Designing an antibody against small, acid-soluble spore protein H

How does a binder grip a surface where oily and aromatic side chains lie among charges of both signs? It has to cover the nonpolar groups while leaving the polar ones with partners, whether its own or water. That is the problem posed by this patch of strands and loops on small, acid-soluble spore protein H from Bacillales.

The target sequence is: MNTQRAKEIAESPRMIHVTYNGMPIFIQHVDEEQDMARIYPLDNPEHEQEVPVRQLKEENKEHF

The starting binder is an antibody Fv: VH: QVQLVQSGAEVKKPGASVKVSCKASGYTFTDFVIHWVRQAPGQGLEWMGYIIPLLGFTKYNEKFKGKATMTSDTSASTAYMELSSLRSDDTAVYYCARSRKLRTGLNYWGQGTTVTVSS VL: DIVMTQSPSTLSASVGDRVTITCKASQSVSDELAWYQQKPGKAPKLLISDASSLASGVPSRFSGSGSGTEFTLTISSLQPDDFATYFCQQLRKYPFTFGQGTKLEIK

Folding the sequences together gives this model.
Amino acid sequence: MNTQRAKEIAESPRMIHVTYNGMPIFIQHVDEEQDMARIYPLDNPEHEQEVPVRQLKEENKEHF
Amino acid sequence: QVQLVQSGAEVKKPGASVKVSCKASGYTFTDFVIHWVRQAPGQGLEWMGYIIPLLGFTKYNEKFKGKATMTSDTSASTAYMELSSLRSDDTAVYYCARSRKLRTGLNYWGQGTTVTVSS
Amino acid sequence: DIVMTQSPSTLSASVGDRVTITCKASQSVSDELAWYQQKPGKAPKLLISDASSLASGVPSRFSGSGSGTEFTLTISSLQPDDFATYFCQQLRKYPFTFGQGTKLEIK
Repeated sequence: MNTQRAKEIAESPRMIHVTYNGMPIFIQHVDEEQDMARIYPLDNPEHEQEVPVRQLKEENKEHF
Repeated sequence: QVQLVQSGAEVKKPGASVKVSCKASGYTFTDFVIHWVRQAPGQGLEWMGYIIPLLGFTKYNEKFKGKATMTSDTSASTAYMELSSLRSDDTAVYYCARSRKLRTGLNYWGQGTTVTVSS
Repeated sequence: DIVMTQSPSTLSASVGDRVTITCKASQSVSDELAWYQQKPGKAPKLLISDASSLASGVPSRFSGSGSGTEFTLTISSLQPDDFATYFCQQLRKYPFTFGQGTKLEIK
């Protein structure tokens, strides 16, 4: 995923299915300067991590 | 205008089940999280869990696992919560409520559904 | 479970007063804390999200502050419409627990 799309998802009123290494996550914040995202998993929302935006995958709603 | 309209009050005997509906309007149903919250008479609020309709993903408060089952029907823009094996201490008002994401407040609430369990 | 403890349990105040309600978490919830107002026979109404962000349509006399384990809801000049029960809720760690409530009564 590119950084502009990740920021659009993070700021969108729409819910968009995103994964990190196959794990469903929410994007909390996108750092456009560093191409990094703060994310948290659905299973453990207290577990926040920073990952490269390029490692995030936008899933099609037909996959769920 | 965002609305969550719940099904009407229910009176049940112990051991029965009940299915509460929560019909959403004024927004795209699959864009948000639907939570369920209960309030026993004269008591505070208790979070029961949520469903993410887009994903079919559910999370339950462990206290209500086996008691509550949360589902949704995307084509009807409706969330459901079924309570099984009802006991008198299940008597409460049950609310559905919407949040944008998981770690944000519940910004729209249904009117509540009173479930009364009496022998 | 994260225990949310509100104080006071009941608060008596007059119109025009400044009112402060506190909420303490048994462990850090960062800023994932919401405040709700509930009137008798009605659903709760969101006042504050993310500890300090005022919800849409909520009067500016309401404000929230705090992070970590201690949070406050402040009403700067109490109005007749503000007599209600107030709840905090943490949204950091499952289950998303509420405080026991603070009843704000007219003096």

Residues are numbered sequentially along each chain. All structures and binding effects here are computed, not measured. Each design modifies the working design, meaning the best so far, which at first is the starting antibody.

1. Heavy-chain Leu55 rests against target His17, while heavy-chain Gly56 and light-chain Leu91 make no lasting target contact. Does changing Leu55 to Tyr, Gly56 to Asp and Leu91 to Tyr damage the interface? No, binding likely benefits, and this becomes the working design. Tyr55 hydrogen-bonds to target His17 and also reaches Met15, Pro24, Leu42 and Phe64. The other two new residues stay clear of the target, so the broad, hydroxyl-bearing ring at 55 is a plausible cause, though its effect is not isolated.

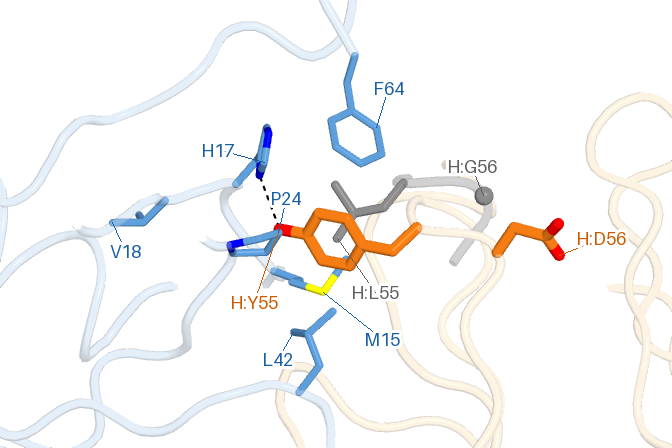
Heavy-chain Leu55 to Tyr and Gly56 to Asp, with old side chains gray, new ones orange, and target residues including Met15, His17 and Pro24 blue. Only one of the repeated predictions is pictured each time, with dashes for its possible hydrogen bonds; only those that persist from model to model count as bonds in the text.

2. Heavy-chain Phe57 lies on target Leu42 and Asp43, and light-chain Lys93 on target Glu46. Does changing Phe57 to Tyr and Lys93 to Val give a stronger binder? No, it is predicted to be weaker. Tyr57 keeps the same partners, but Val93 only grazes Glu46. Losing a long, positive side chain beside that acid may be the cost.

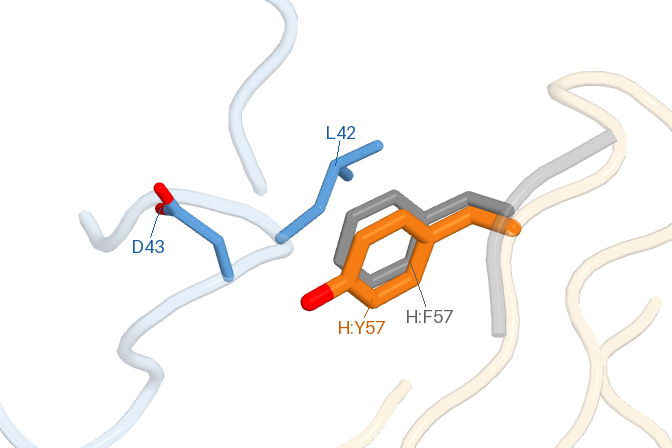
Heavy-chain Phe57 to Tyr beside target Leu42 and Asp43.

3. Heavy-chain Asp31 forms salt bridges with target Arg14 and Lys61 and a backbone hydrogen bond with Met15. Heavy-chain Ile52 touches target Met15, Phe26 and Leu42. What happens when both become Trp? Binding probably deteriorates sharply. Trp31 leans on Arg14 and Met15 without those polar bonds, and Trp52 settles against target Phe26, Tyr40 and Pro45. The added bulk seems to shift the fit without making up for the lost charge pairing.

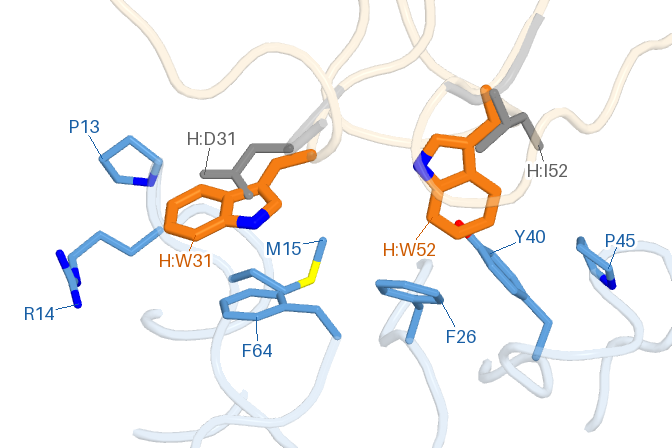
Heavy-chain Asp31 to Trp and Ile52 to Trp near target Arg14, Met15 and Phe26, with the old binder laid onto the new pose.

4. Heavy-chain Asp31 still has its salt bridges, while light-chain Arg92 sits near the like charge of target Arg38. Does changing Asp31 to Asn and Arg92 to Ser harm the interface? Yes, binding likely suffers badly. Asn31 touches target Arg14 but loses the salt bridges and backbone bond, and Ser92 just brushes target Glu46. Asn is nearly the shape of Asp, which suggests that charge matters here, although Ser92 may share the blame.

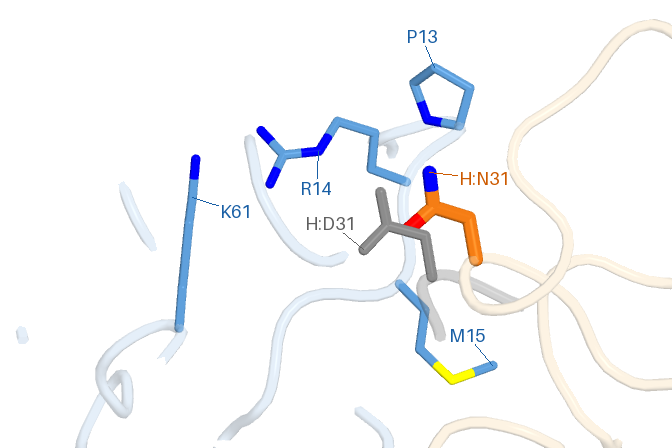
Heavy-chain Asp31 to Asn beside target Arg14, Met15 and Lys61.

5. Heavy-chain Phe32 touches target Pro13 and Arg14, and heavy-chain Tyr55 covers the patch around target His17. Heavy-chain Arg103 lies along target Gln28, Tyr40 and Pro45 and pairs with Glu48. Is the binder stronger after changing Phe32 to Tyr, Tyr55 to Ile and Arg103 to Thr? No, it is computed to be much weaker. Tyr32 scarcely meets target Met15, Ile55 keeps only His17, and Thr103 only Tyr40. The shorter side chains at 55 and 103 probably cannot span their patches.

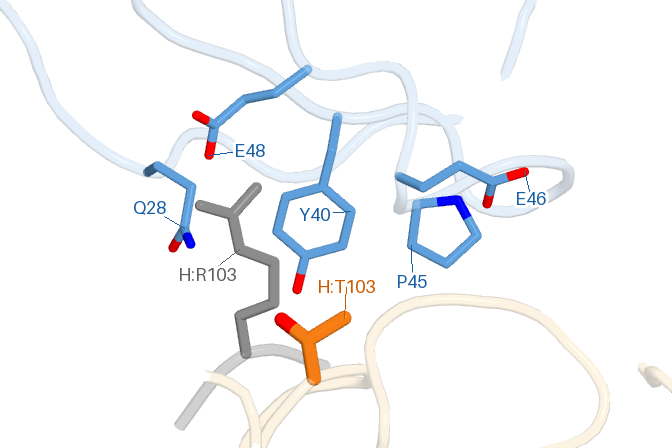
Heavy-chain Arg103 to Thr beside target Gln28, Tyr40, Pro45 and Glu48.

6. Heavy-chain Leu54 contacts target Met15, His17, Lys61 and Phe64, and heavy-chain Arg103 also uses its backbone to hydrogen-bond with target Tyr40. What follows from changing Leu54 to Ile and Arg103 to Pro? Predicted binding falls steeply. No reliable bound arrangement emerges, so contacts cannot explain the result, though proline lacks both arginine's charge and a backbone hydrogen to donate.

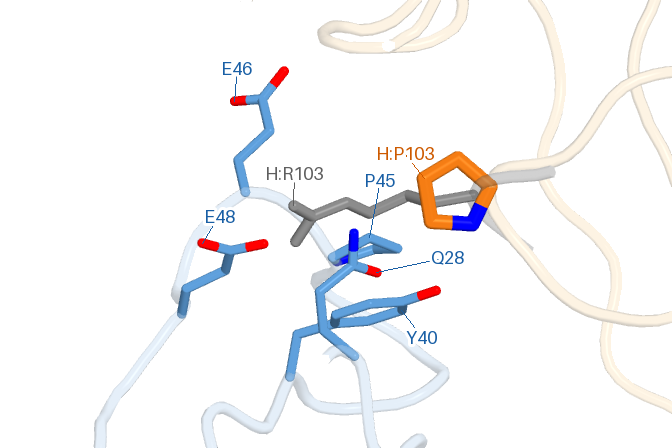
Heavy-chain Arg103 to Pro with target Tyr40, Pro45 and Glu48.

7. Heavy-chain Leu102 nestles among target Phe26, Tyr40, Leu42 and Pro45, next to heavy-chain Arg103 and its salt bridge. Does changing Leu102 to Ile and Arg103 to Thr damage the interface? Yes, probably severely, and the binder's placement becomes uncertain. Both replacements branch close to the backbone, which might distort the loop as well as removing its link to target Glu48.

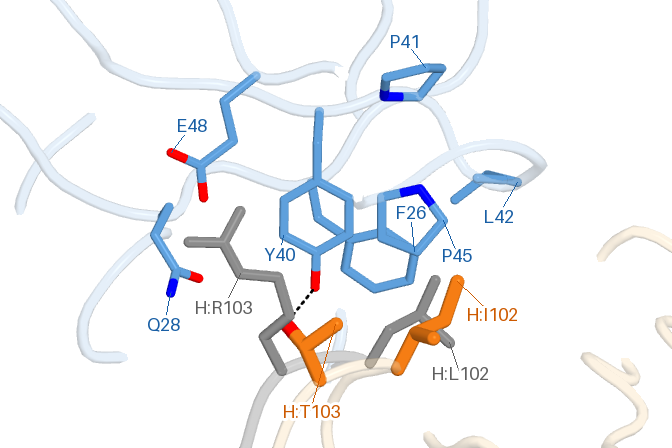
Heavy-chain Leu102 to Ile and Arg103 to Thr with target Phe26, Tyr40 and Glu48.

8. Heavy-chain Arg100 hydrogen-bonds to the target backbone at Ala10 and Ser12, while heavy-chain Tyr55 and Leu102 both touch target Leu42. Does changing Tyr55 to Asn, Arg100 to His and Leu102 to Trp strengthen binding? No, it is expected to be far weaker. The modelled complex is too uncertain to interpret, but Asn and His may fall short of their partners while Trp crowds its site.

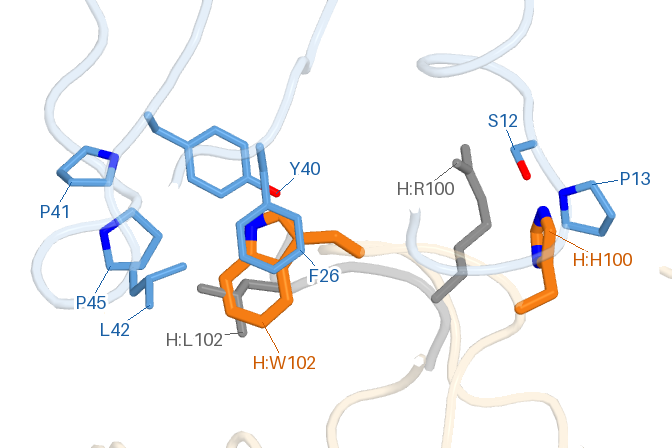
Heavy-chain Arg100 to His and Leu102 to Trp, laid onto the earlier pose near target Ser12, Phe26 and Tyr40.

9. Heavy-chain Lys101 touches target Phe26 and hydrogen-bonds to Gln28, while heavy-chain Tyr55 and Arg103 engage target His17 and Glu48, respectively. What happens on changing Tyr55 to Asn, Lys101 to Asn and Arg103 to Glu? Binding probably deteriorates greatly, with no dependable structure to inspect. Repulsion between Glu103 and target Glu48 is plausible, but the three effects cannot be separated.

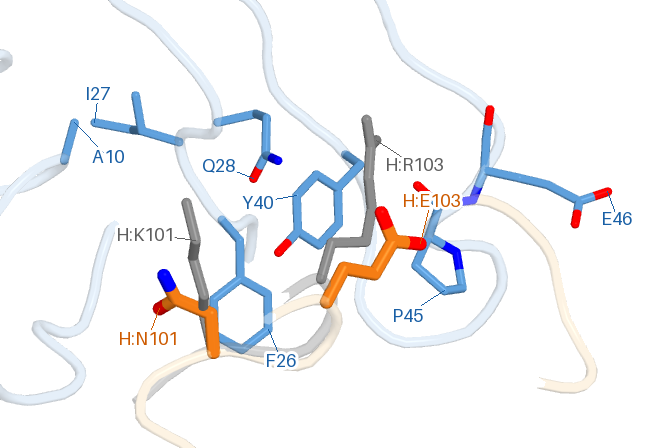
Heavy-chain Lys101 to Asn and Arg103 to Glu, laid onto the earlier pose near target Phe26, Gln28 and Tyr40.

10. Heavy-chain Tyr50 hydrogen-bonds to the backbone of target Leu42, and heavy-chain Lys101 and Arg103 both meet target Gln28. Is the interface harmed by changing Tyr50 to Trp, Lys101 to Phe and Arg103 to Gly? Yes, binding likely suffers heavily. New contacts cannot be assigned with confidence, but losing the tyrosine hydroxyl and the whole arginine side chain could account for it.

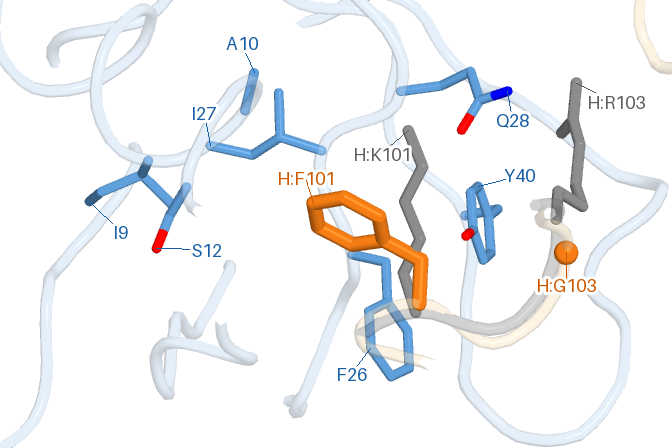
Heavy-chain Lys101 to Phe and Arg103 to Gly, laid onto the earlier pose near target Ala10, Phe26 and Gln28.

11. Heavy-chain Phe32 rests on target Pro13 and Arg14, and heavy-chain Leu102 on the cluster around target Phe26. Does changing Phe32 to Leu and Leu102 to Asn make a stronger binder? No, the prediction is much weaker, and it leaves the binding geometry unresolved. A polar amide at 102 probably suits those nonpolar neighbours poorly.

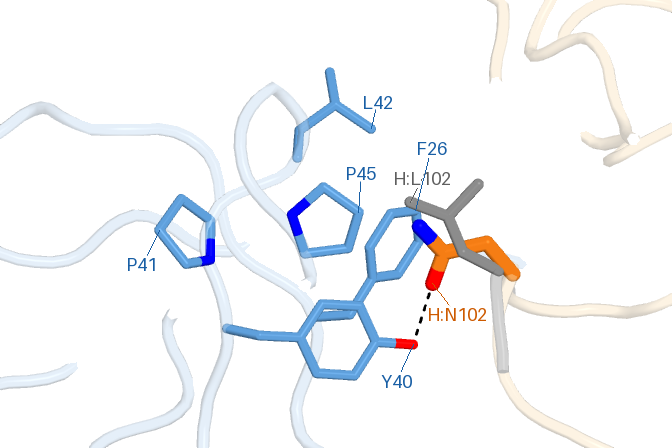
Heavy-chain Leu102 to Asn with target Phe26, Tyr40, Leu42 and Pro45.

12. Heavy-chain Asp31 pairs with target Arg14 and Lys61, and heavy-chain Lys101 contacts target Phe26 and Gln28. How does binding respond to changing Asp31 to Ile and Lys101 to Leu? It probably drops a long way. There is no trustworthy complex to show why, but the result fits the earlier losses when the acid at 31 is removed.

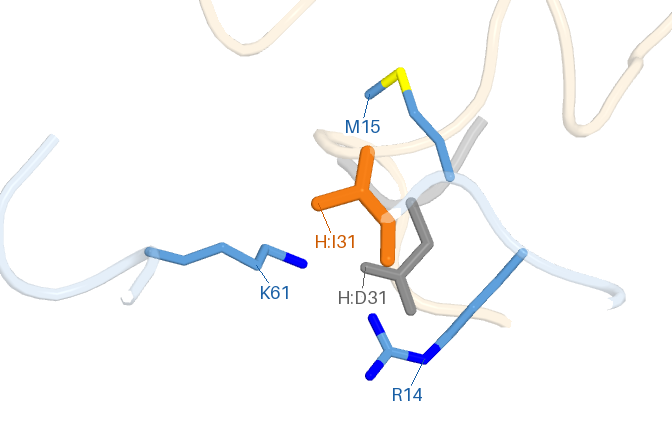
Heavy-chain Asp31 to Ile, laid onto the earlier pose near target Arg14, Met15 and Lys61.

13. Heavy-chain Leu102 and Arg103 both grip target Tyr40 and Pro45. Does changing Leu102 to Pro and Arg103 to Leu damage the interface? Yes, binding likely suffers, though less than in the other designs that alter this pair. Pro102 retains target Phe26 and Tyr40, while Leu103 touches Tyr40 and hydrogen-bonds through its backbone to Gln28 and Tyr40. These contacts may cushion the loss of the pair's hold on target Leu42, Pro45 and Glu48.

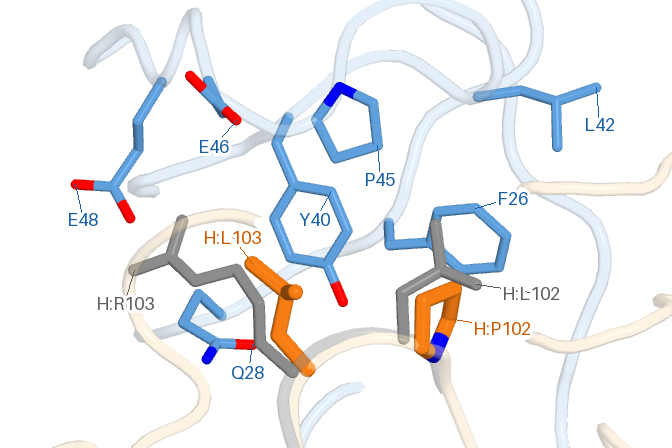
Heavy-chain Leu102 to Pro and Arg103 to Leu beside target Phe26, Gln28, Tyr40 and Glu48.

14. Light-chain Glu32 hydrogen-bonds to target Gln28 and sits near Glu48, while light-chain Tyr94 makes a backbone hydrogen bond to target Glu46. Is the binder stronger after changing Glu32 to Tyr and Tyr94 to Leu? Yes, it is predicted to be stronger, and both substitutions join the working design. Tyr32 lies against target Gln28 and hydrogen-bonds to Arg38 and Glu48, and Leu94 meets target Pro45. Trading repulsion between acids for hydrogen bonds may help, as may the new nonpolar contact.

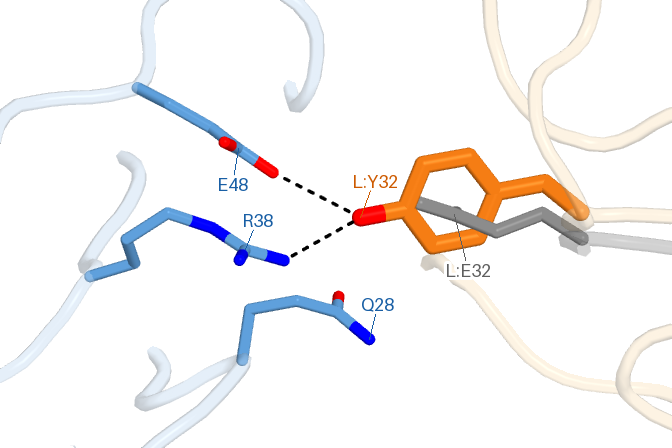
Light-chain Glu32 to Tyr beside target Gln28, Arg38 and Glu48.

15. Heavy-chain Lys101 now touches only target Phe26, and heavy-chain Asn107 has no persistent target partner. What happens on changing Lys101 to Asn and Asn107 to Asp? Binding probably improves, and both are kept. Asn101 still touches Phe26 and Asp107 stays off the target, so their own contacts do not explain the gain. The loop may settle differently: heavy-chain Arg100 gains hydrogen bonds to the target backbone at Pro13 and Arg14, although heavy-chain Asp31 loses its salt bridge to target Lys61.

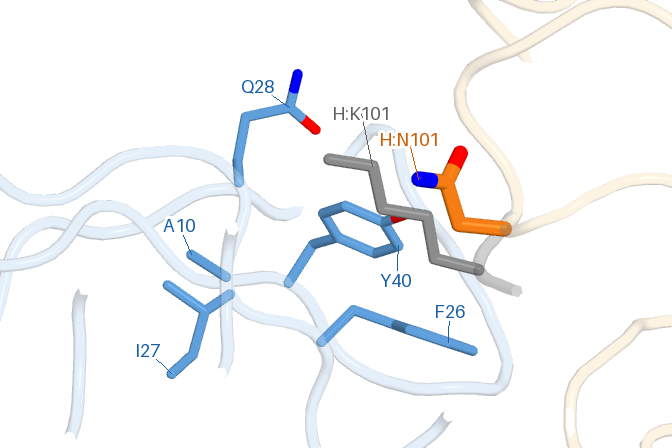
Heavy-chain Lys101 to Asn beside target Phe26, Ile27 and Gln28.

Design 15 is the best overall, combining the substitutions of designs 1, 14 and 15. It has a confidently modelled interface and is predicted to bind far better than the starting antibody.

Its sequence is: VH: QVQLVQSGAEVKKPGASVKVSCKASGYTFTDFVIHWVRQAPGQGLEWMGYIIPLYDFTKYNEKFKGKATMTSDTSASTAYMELSSLRSDDTAVYYCARSRNLRTGLDYWGQGTTVTVSS VL: DIVMTQSPSTLSASVGDRVTITCKASQSVSDYLAWYQQKPGKAPKLLISDASSLASGVPSRFSGSGSGTEFTLTISSLQPDDFATYFCQQYRKLPFTFGQGTKLEIK

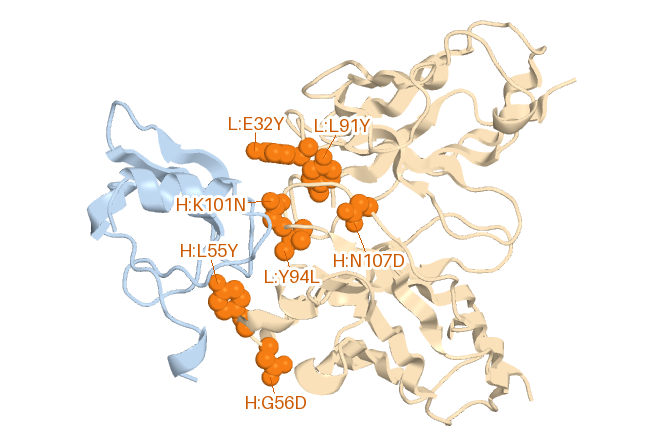
The final complex, with the target pale blue, the binder pale orange and side chains that differ from the start as orange spheres.

What, then, does this target want? The predictions favor a nonpolar centre, with heavy-chain Ile52, Leu54, Phe57 and Leu102 together covering target Met15, Phe26, Tyr40 and Leu42, and a broad tyrosine at heavy-chain 55 reaching target His17 and Pro24. Around it they favor matched charges: heavy-chain Asp31 for target Arg14, heavy-chain Arg103 for target Glu48, and light-chain Arg92 and Lys93 for target Glu46. Heavy-chain Tyr50 and Arg100 supply hydrogen bonds to the target backbone. The favored light chain offers a neutral hydrogen-bonding Tyr32 to target Glu48 and nonpolar Leu94 and Phe96 to target Pro45.

The predictions discourage removing the acid at heavy-chain 31, shrinking heavy-chain Tyr55, or replacing heavy-chain Leu102 or Arg103, whereas heavy-chain 101 can do without a positive charge. Because every design changes several residues together, these preferences are inferences from combinations.